Interface mutations in a nanobody modelled against a MarR family regulator

A glutamine on a helix near the C-terminus sits at the center of this site, within hydrogen-bonding reach of the nanobody's backbone. The target is a DNA-binding MarR family transcriptional regulator. All structures here are predictions, and every change in binding reflects a computational assessment of them, not a measurement.

Target sequence: MSTVGDIADTTGTAQDPGSAPAPARTPAPARGHGMLLDDQLCFALYAASRAVTARYRPLLDELGLTYPQYLVMLVLWEQDSISVRDLGAALQLESSTLSPLLKRLEAGGLLRRERRTDDERSVAIRLTEAGARLQERARAVPVNIGEAMGLTPEQHTLTKQLLRLLTVNVGRE

Starting nanobody: QVQLQESGGGLVQAGGSLRLSCAASGSILSDDILTWYRQAPGKQREWVATMFSESYIYYASSVEGRFTLSRDNAKNTVYLQMNSLKPEDTAVYYCNLLRGYTQYWGQGTQVTVSS

Co-folded model of the target and the binder:
Amino acid sequence: MSTVGDIADTTGTAQDPGSAPAPARTPAPARGHGMLLDDQLCFALYAASRAVTARYRPLLDELGLTYPQYLVMLVLWEQDSISVRDLGAALQLESSTLSPLLKRLEAGGLLRRERRTDDERSVAIRLTEAGARLQERARAVPVNIGEAMGLTPEQHTLTKQLLRLLTVNVGRE
Amino acid sequence: QVQLQESGGGLVQAGGSLRLSCAASGSILSDDILTWYRQAPGKQREWVATMFSESYIYYASSVEGRFTLSRDNAKNTVYLQMNSLKPEDTAVYYCNLLRGYTQYWGQGTQVTVSS
Repeated sequence: MSTVGDIADTTGTAQDPGSAPAPARTPAPARGHGMLLDDQLCFALYAASRAVTARYRPLLDELGLTYPQYLVMLVLWEQDSISVRDLGAALQLESSTLSPLLKRLEAGGLLRRERRTDDERSVAIRLTEAGARLQERARAVPVNIGEAMGLTPEQHTLTKQLLRLLTVNVGRE
Repeated sequence: QVQLQESGGGLVQAGGSLRLSCAASGSILSDDILTWYRQAPGKQREWVATMFSESYIYYASSVEGRFTLSRDNAKNTVYLQMNSLKPEDTAVYYCNLLRGYTQYWGQGTQVTVSS
């Protein structure tokens, strides 16, 4: 199989090996080349994302968090004071998606939004004491999910690398 | 912030060899993705080789067998050994490091292969 034209041929070169060469005779019907669901890498990504998110649900229910809220907390547990803009960048979320998540987390007492005294255009997101303490109860989550994925450490690292590369390539400046 | 600096380019006769270096300003992490691209005048940037790890290194078909990508973690440096160079390898070569979702680019180094 041409790896996505080669897996590392990610920039769409003029000489992409996945480009159809002049056919020797009659090309196979296009139906077999990318219109089948099983041939769709994008569907594989969609299905994997849904499966993993579904596996998180019982674990996160114990914490009172939805999956997107859990991702916000992961960022804050790493970096307690972060601007809304930087948080959105870290999660690759637009402010219209992020604001409702932050409002719910603030209403739940896990974080607060603070306007900076030296720059009123900047809003910082900070953990409350309850938000910081929630991390201890969350420690089992990544362990349980990691076990459920069933990947070797090498497979896990490579999968992350491929997904990050794909994300950057399709997200273009 | 990672800063990358390429070196080792120059003028070489066809059939010759060059080794490009890409020095990083700090440690290269085990899950960083290291890629070389090249761009000839008037052409779009072309992928050359990518290292996901020492066990997973991939090359464009146009350079496979002639180019070897490697790294030296102690020196925070990535190397592209280019053998059996051809005039069509003439280009500016760019080093790229992807850490998480952030790309870092070097300034490029010129390789010119004369016939």

Residues are numbered sequentially along each chain, not by an antibody scheme. In the starting model, target Q161 forms hydrogen bonds with the backbone of binder D31, D32 and F52, and lies against binder I33. Binder D31 also pairs with target R164, while F52 rests among target L158, L162 and L165. From CDR3, binder L98, Y101 and Q103 gather around target V168. Each design is compared with the parent sequence, meaning the best-ranked sequence up to that point.

Design 1. G100A adds a methyl group to a CDR3 glycine that only grazes target R164. The design ranks about level with the parent sequence and is not kept. Alanine makes the same marginal contact, probably because it is too short to reach much more of the target.

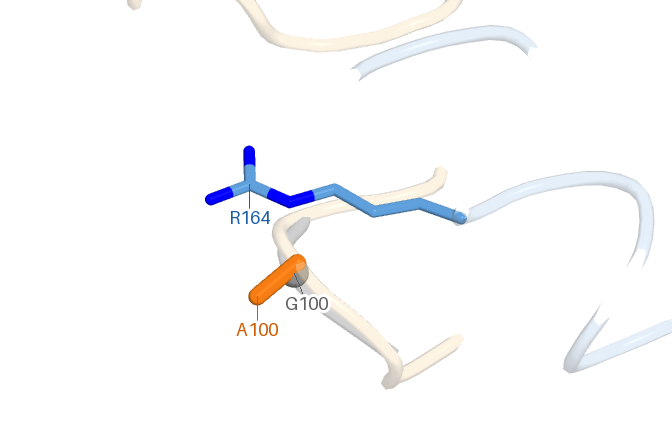
G100A beside target R164, with the old residue in gray, the new one in orange and target residues in blue, as in all close-ups. Here and below, any dashes link polar atoms that lie close in one sampled model; a bond that most other predictions lack is treated as absent in the text.

Design 2. Y101S replaces a CDR3 tyrosine that lies across target R164, T167 and V168. The mutation is computed to be strongly unfavorable, and tyrosine stays. The variant cannot be placed reliably on the target, so its contacts are unknown. Serine keeps a hydroxyl but lacks the ring, which suggests that broad contact with the helix is what matters.

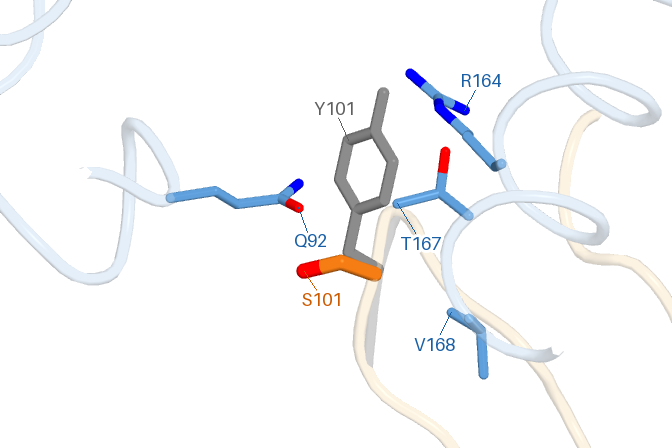
Y101S overlaid on the parent pose, with target Q92, R164, T167 and V168.

Design 3. G100F puts an aromatic ring on the glycine at the fringe of target R164. This design ranks better and becomes the parent sequence. Binder F100 now rests against R164, and the nanobody shifts on the target. A ring can cover the long arginine side chain, although the gain could also come from the altered pose or the loss of glycine's flexibility.

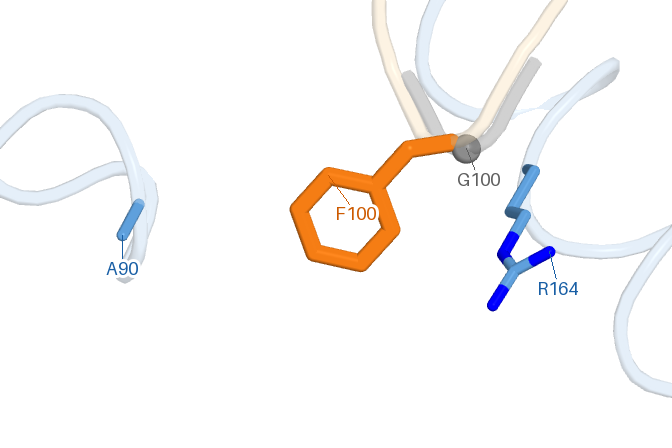
G100F with target A90 and R164.

Design 4. Q103E gives a negative charge to a CDR3 residue that contacts target V168. The change is expected to enhance affinity and is carried forward. In an adjusted pose, glutamate keeps the V168 contact and adds a salt bridge to R172, in the target loop just past the helix. Because glutamine and glutamate are nearly the same shape, the charge pair is the likely cause.

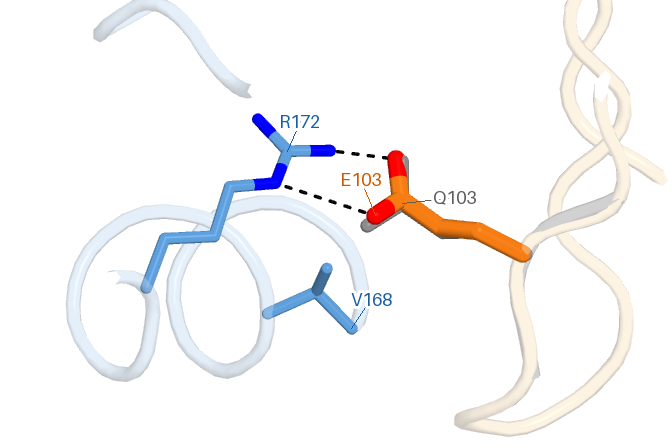
Q103E with target V168 and R172.

Design 5. Y59Q exchanges a CDR2 tyrosine that has no consistent contact with the target. The mutation is computed to be roughly neutral, so the parent sequence stands. Glutamine does not engage the target either, as expected of a position outside the interface.

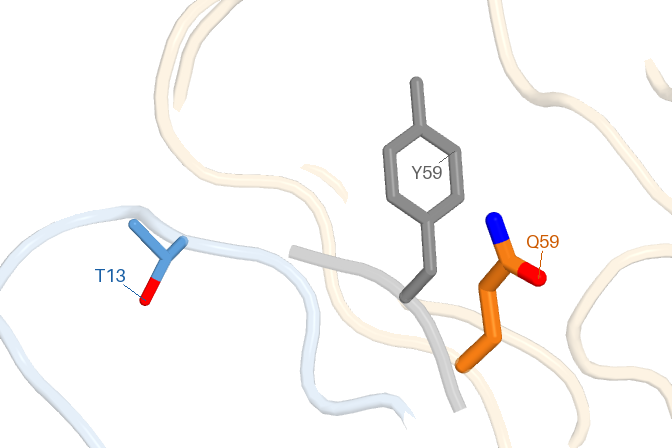
Y59Q with target T13.

Design 6. L98D introduces a carboxylate where a CDR3 leucine meets target L165 and V168. The design ranks far worse and is discarded. No dependable binding arrangement emerges. A plausible explanation is that aspartate would have to shed water to face two nonpolar side chains, while offering little of leucine's hydrophobic surface.

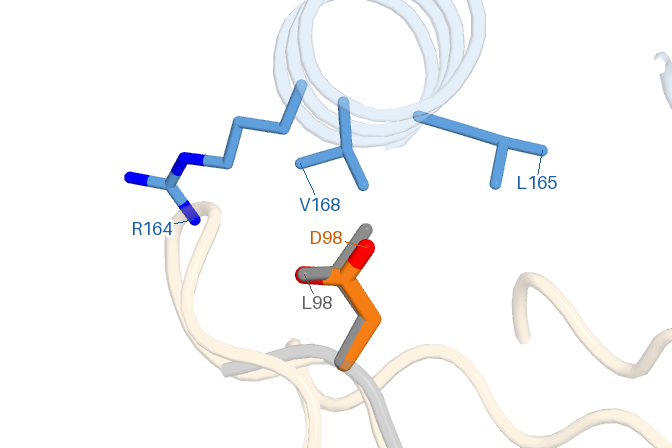
L98D overlaid on the parent pose, with target R164, L165 and V168.

Design 7. Y59V places a small, branched hydrophobe at the CDR2 position where tyrosine makes no lasting target contact. Affinity is expected to stay about the same, and tyrosine is retained. Valine also finds no steady partner. With polar and nonpolar replacements both tolerated, this side chain appears to contribute little.

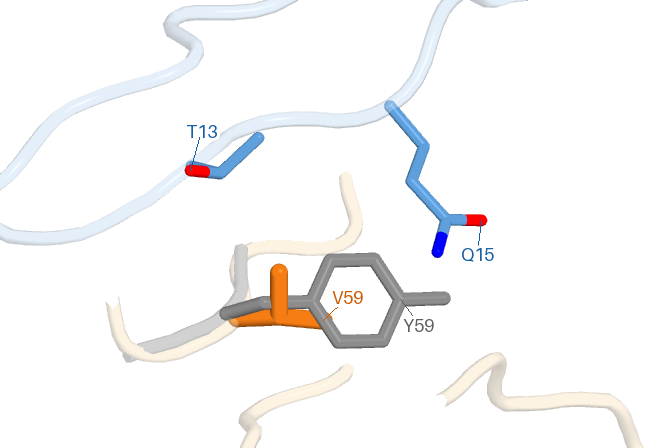
Y59V with target T13 and Q15.

Design 8. D31T/S53W alters two loops. In CDR1, D31 forms a salt bridge with target R164 and a backbone hydrogen bond to target Q161; in CDR2, S53 has no regular target contact. Together the mutations are expected to reduce affinity sharply, and neither is kept. The predicted complex is too uncertain to assign contacts. Loss of the charge pair, crowding by tryptophan, or both could be responsible.

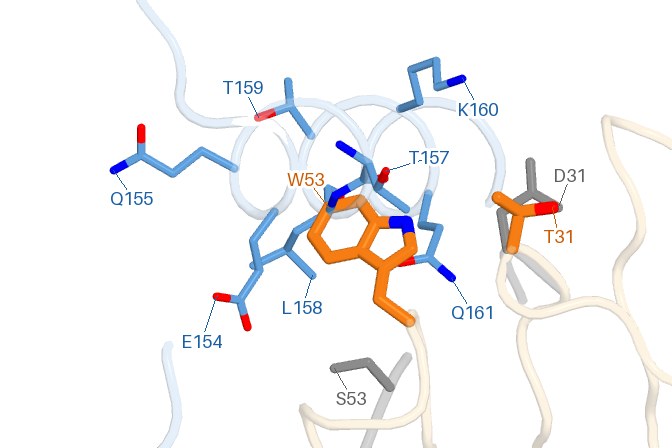
D31T/S53W overlaid on the parent pose, with target residues including E154, T157, L158, K160 and Q161.

Design 9. E103V substitutes valine for the glutamate that touches target V168 and pairs with target R172. The result is computed to be unfavorable, and glutamate remains. Valine loses the salt bridge and only skims V168, despite being more hydrophobic. Together with design 4, this suggests that the position benefits from both reach and negative charge.

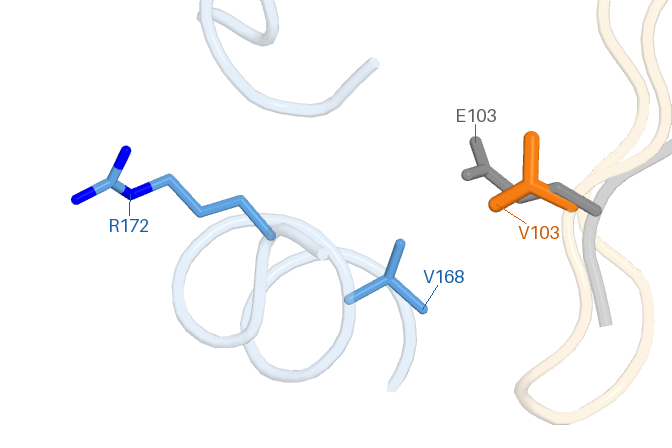
E103V with target V168 and R172.

Design 10. F52Y adds a hydroxyl to the CDR2 ring seated among target L158, Q161, L162 and L165. The design ranks worse and is set aside. Although the pose moves, tyrosine keeps the same neighbors and the backbone hydrogen bond to Q161, so the contacts alone do not explain the result. The hydroxyl may be costly to bury among leucines.

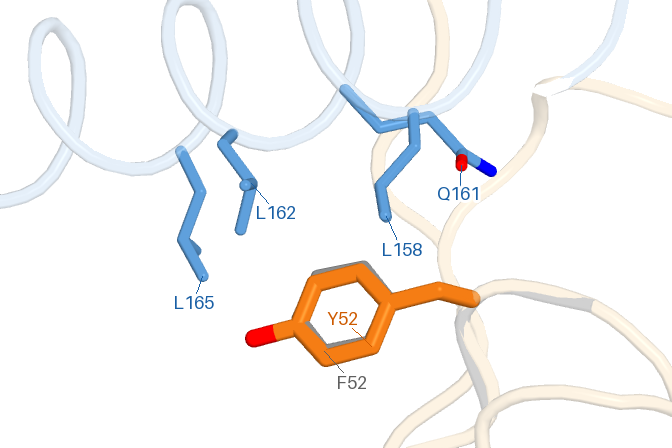
F52Y with target L158, Q161, L162 and L165.

Design 11. F100L trades the CDR3 phenylalanine, which in the current parent model only brushes target A90 and R164, for an aliphatic side chain. This is expected to reduce affinity, so phenylalanine stays. Leucine retains only a faint contact with R164, while binder Y101 gains contact with target V168 as the pose shifts. These small differences offer no clear reason for the decline.

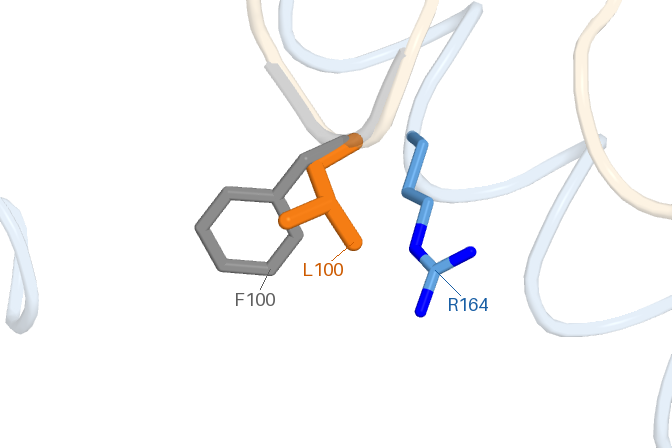
F100L with target R164.

Design 12. Y58S removes a CDR2 ring that leans on P17, in the target's N-terminal stretch. The mutation is computed to be favorable and joins the parent sequence. Serine has no stable target contact, and binder Y56 loses its contact with target E154. Lost contacts do not readily account for a gain; the smaller residue may let the nanobody settle differently on the helix.

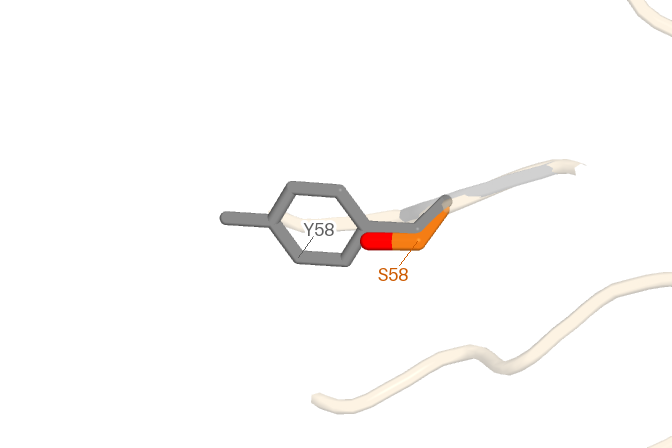
Y58S, with no target residue near enough to be drawn.

Design 13. S55K installs a long, positively charged side chain at a CDR2 serine that stays clear of the target. The ranking is essentially unchanged, and the mutation is not adopted. Lysine likewise engages nothing on the target and presumably remains in solvent.

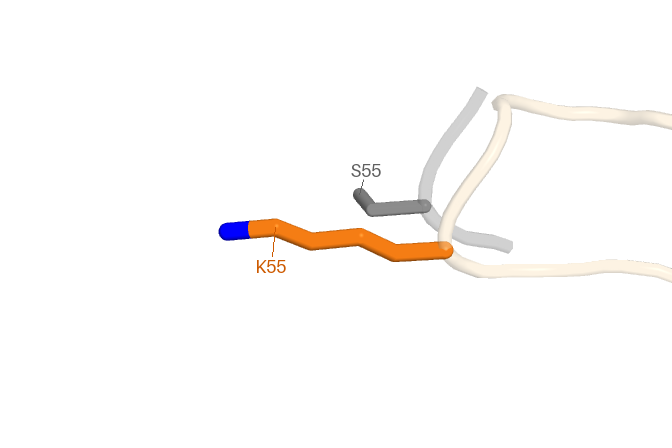
S55K, with no target residue within drawing range.

Design 14. L98S puts a small, uncharged polar residue in place of the leucine now contacting target R164, L165 and V168. The mutation is expected to reduce affinity greatly and is dropped. As with aspartate, the model yields no trustworthy pose. Since serine carries no charge, the shared problem is probably the loss of hydrophobic bulk against L165 and V168.

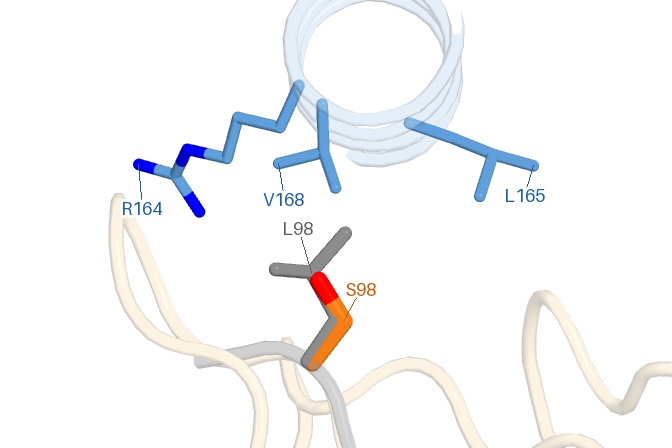
L98S overlaid on the parent pose, with target R164, L165 and V168.

Design 15. D31E/L98I lengthens the CDR1 acid that bonds to target Q161 and R164, and moves the branch point of the CDR3 residue facing target R164, L165 and V168. The pair ranks better, and both mutations enter the parent sequence. Binder E31 preserves the aspartate's interactions, adds a salt bridge to target K160 and lies against target T157. Binder I98 holds L165 and V168 but gives up R164, and in the shifted pose binder I33 reaches L165. The longer acid seems well suited to bridging two basic residues a helical turn apart, but neither mutation is tested alone, so the gain cannot be assigned to one.

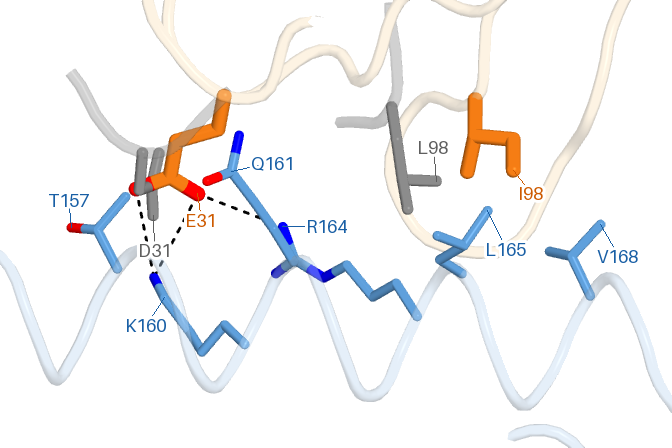
D31E/L98I with target T157, K160, Q161, R164, L165 and V168.

Design 16. F100A strips the ring from a residue that now sits against target A90. The change is computed to be about neutral, and the parent sequence keeps phenylalanine. Alanine loses A90 and just reaches target R164. The ring therefore appears dispensable in this background, and its earlier advantage over glycine and leucine may depend on the pose and surrounding sequence.

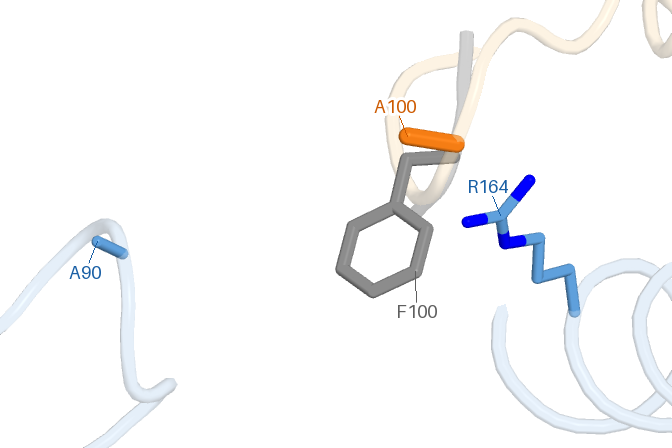
F100A with target A90 and R164.

Design 17. I33Q/F100M changes the CDR1 isoleucine that contacts target Q161 and L165, along with the CDR3 phenylalanine next to target A90. The combination ranks far worse and is rejected. Binder Q33 stays against Q161 and hydrogen-bonds to its backbone but loses L165, while binder M100 lies along target R164. Less hydrophobic cover on L165 may outweigh the new bond, although methionine could also contribute.

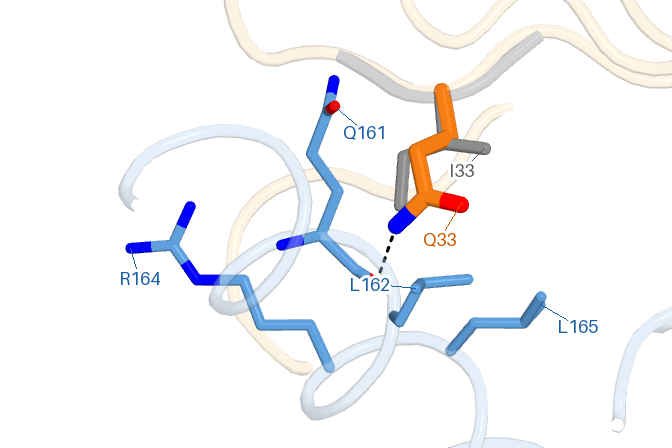
I33Q with target Q161, L162, R164 and L165.

Design 18. Y56F/N96W takes the hydroxyl from a CDR2 tyrosine touching target P21 and L158, and enlarges a CDR3 asparagine that scarcely reaches target R172. The design is computed to be highly unfavorable, leaving the parent sequence unchanged. Binder F56 keeps L158 but loses P21, and binder W96 still only grazes R172. The contacts do not explain so large an effect. Tryptophan might disturb the base of CDR3, but the two mutations cannot be separated here.

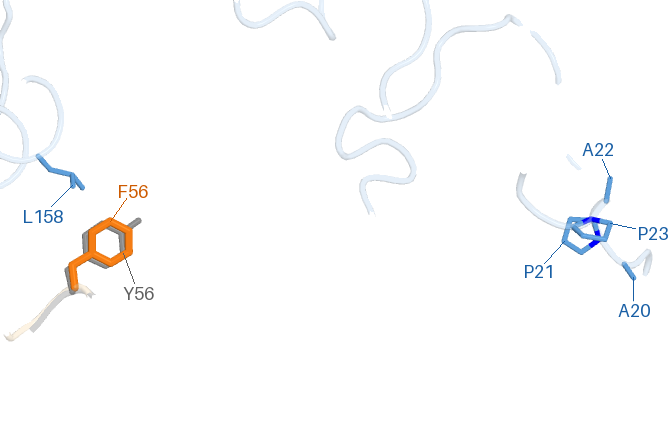
Y56F with target A20, P21, A22, P23 and L158.

The best sequence overall is design 15, which carries D31E/Y58S/L98I/G100F/Q103E. It ranks far better than the starting nanobody, and its interface is predicted with confidence.

Final nanobody: QVQLQESGGGLVQAGGSLRLSCAASGSILSEDILTWYRQAPGKQREWVATMFSESYISYASSVEGRFTLSRDNAKNTVYLQMNSLKPEDTAVYYCNLIRFYTEYWGQGTQVTVSS

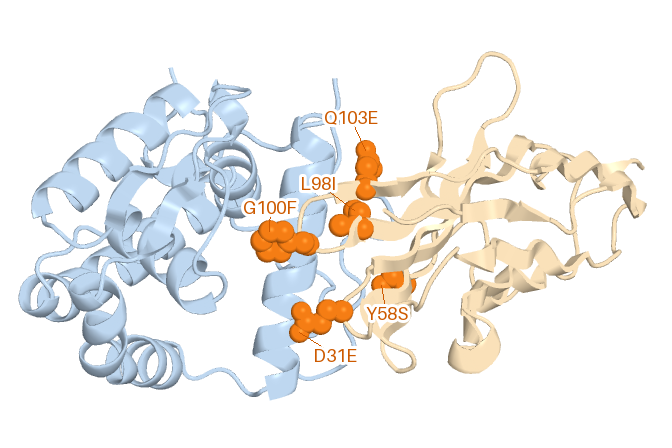
The final complex, with the target in pale blue, the binder in pale orange and side chains that differ from the start as orange spheres.

The predictions favor a binder that covers the nonpolar face of the target helix and places an acid toward each end of that patch. At the center, they favor phenylalanine at binder position 52 against target L158, L162 and L165, and isoleucine or leucine at 98 against target L165 and V168. Binder Y101 supplies a broad ring over target R164 and T167, and I33 adds cover on target Q161 and L165, though its role is not tested alone. On the flanks, the favored sequence has glutamate at 31, pairing with target K160 and R164, and glutamate at 103, pairing with target R172. The backbone of binder residues 31 and 52 hydrogen-bonds to Q161 in both the starting and final models.

At the binder's periphery, serine is preferred to tyrosine at 58, positions 55 and 59 tolerate the replacements tried, and position 100 accepts phenylalanine or alanine in the final background, although leucine ranks worse in an earlier one. The predictions argue against small polar or acidic residues at 98, loss of the ring at 101, a hydroxyl on the ring at 52 and a short hydrophobe at 103. Threonine at 31, glutamine at 33 and tryptophan at 53 or 96 also warrant caution, though each appears only as half of a strongly unfavorable pair.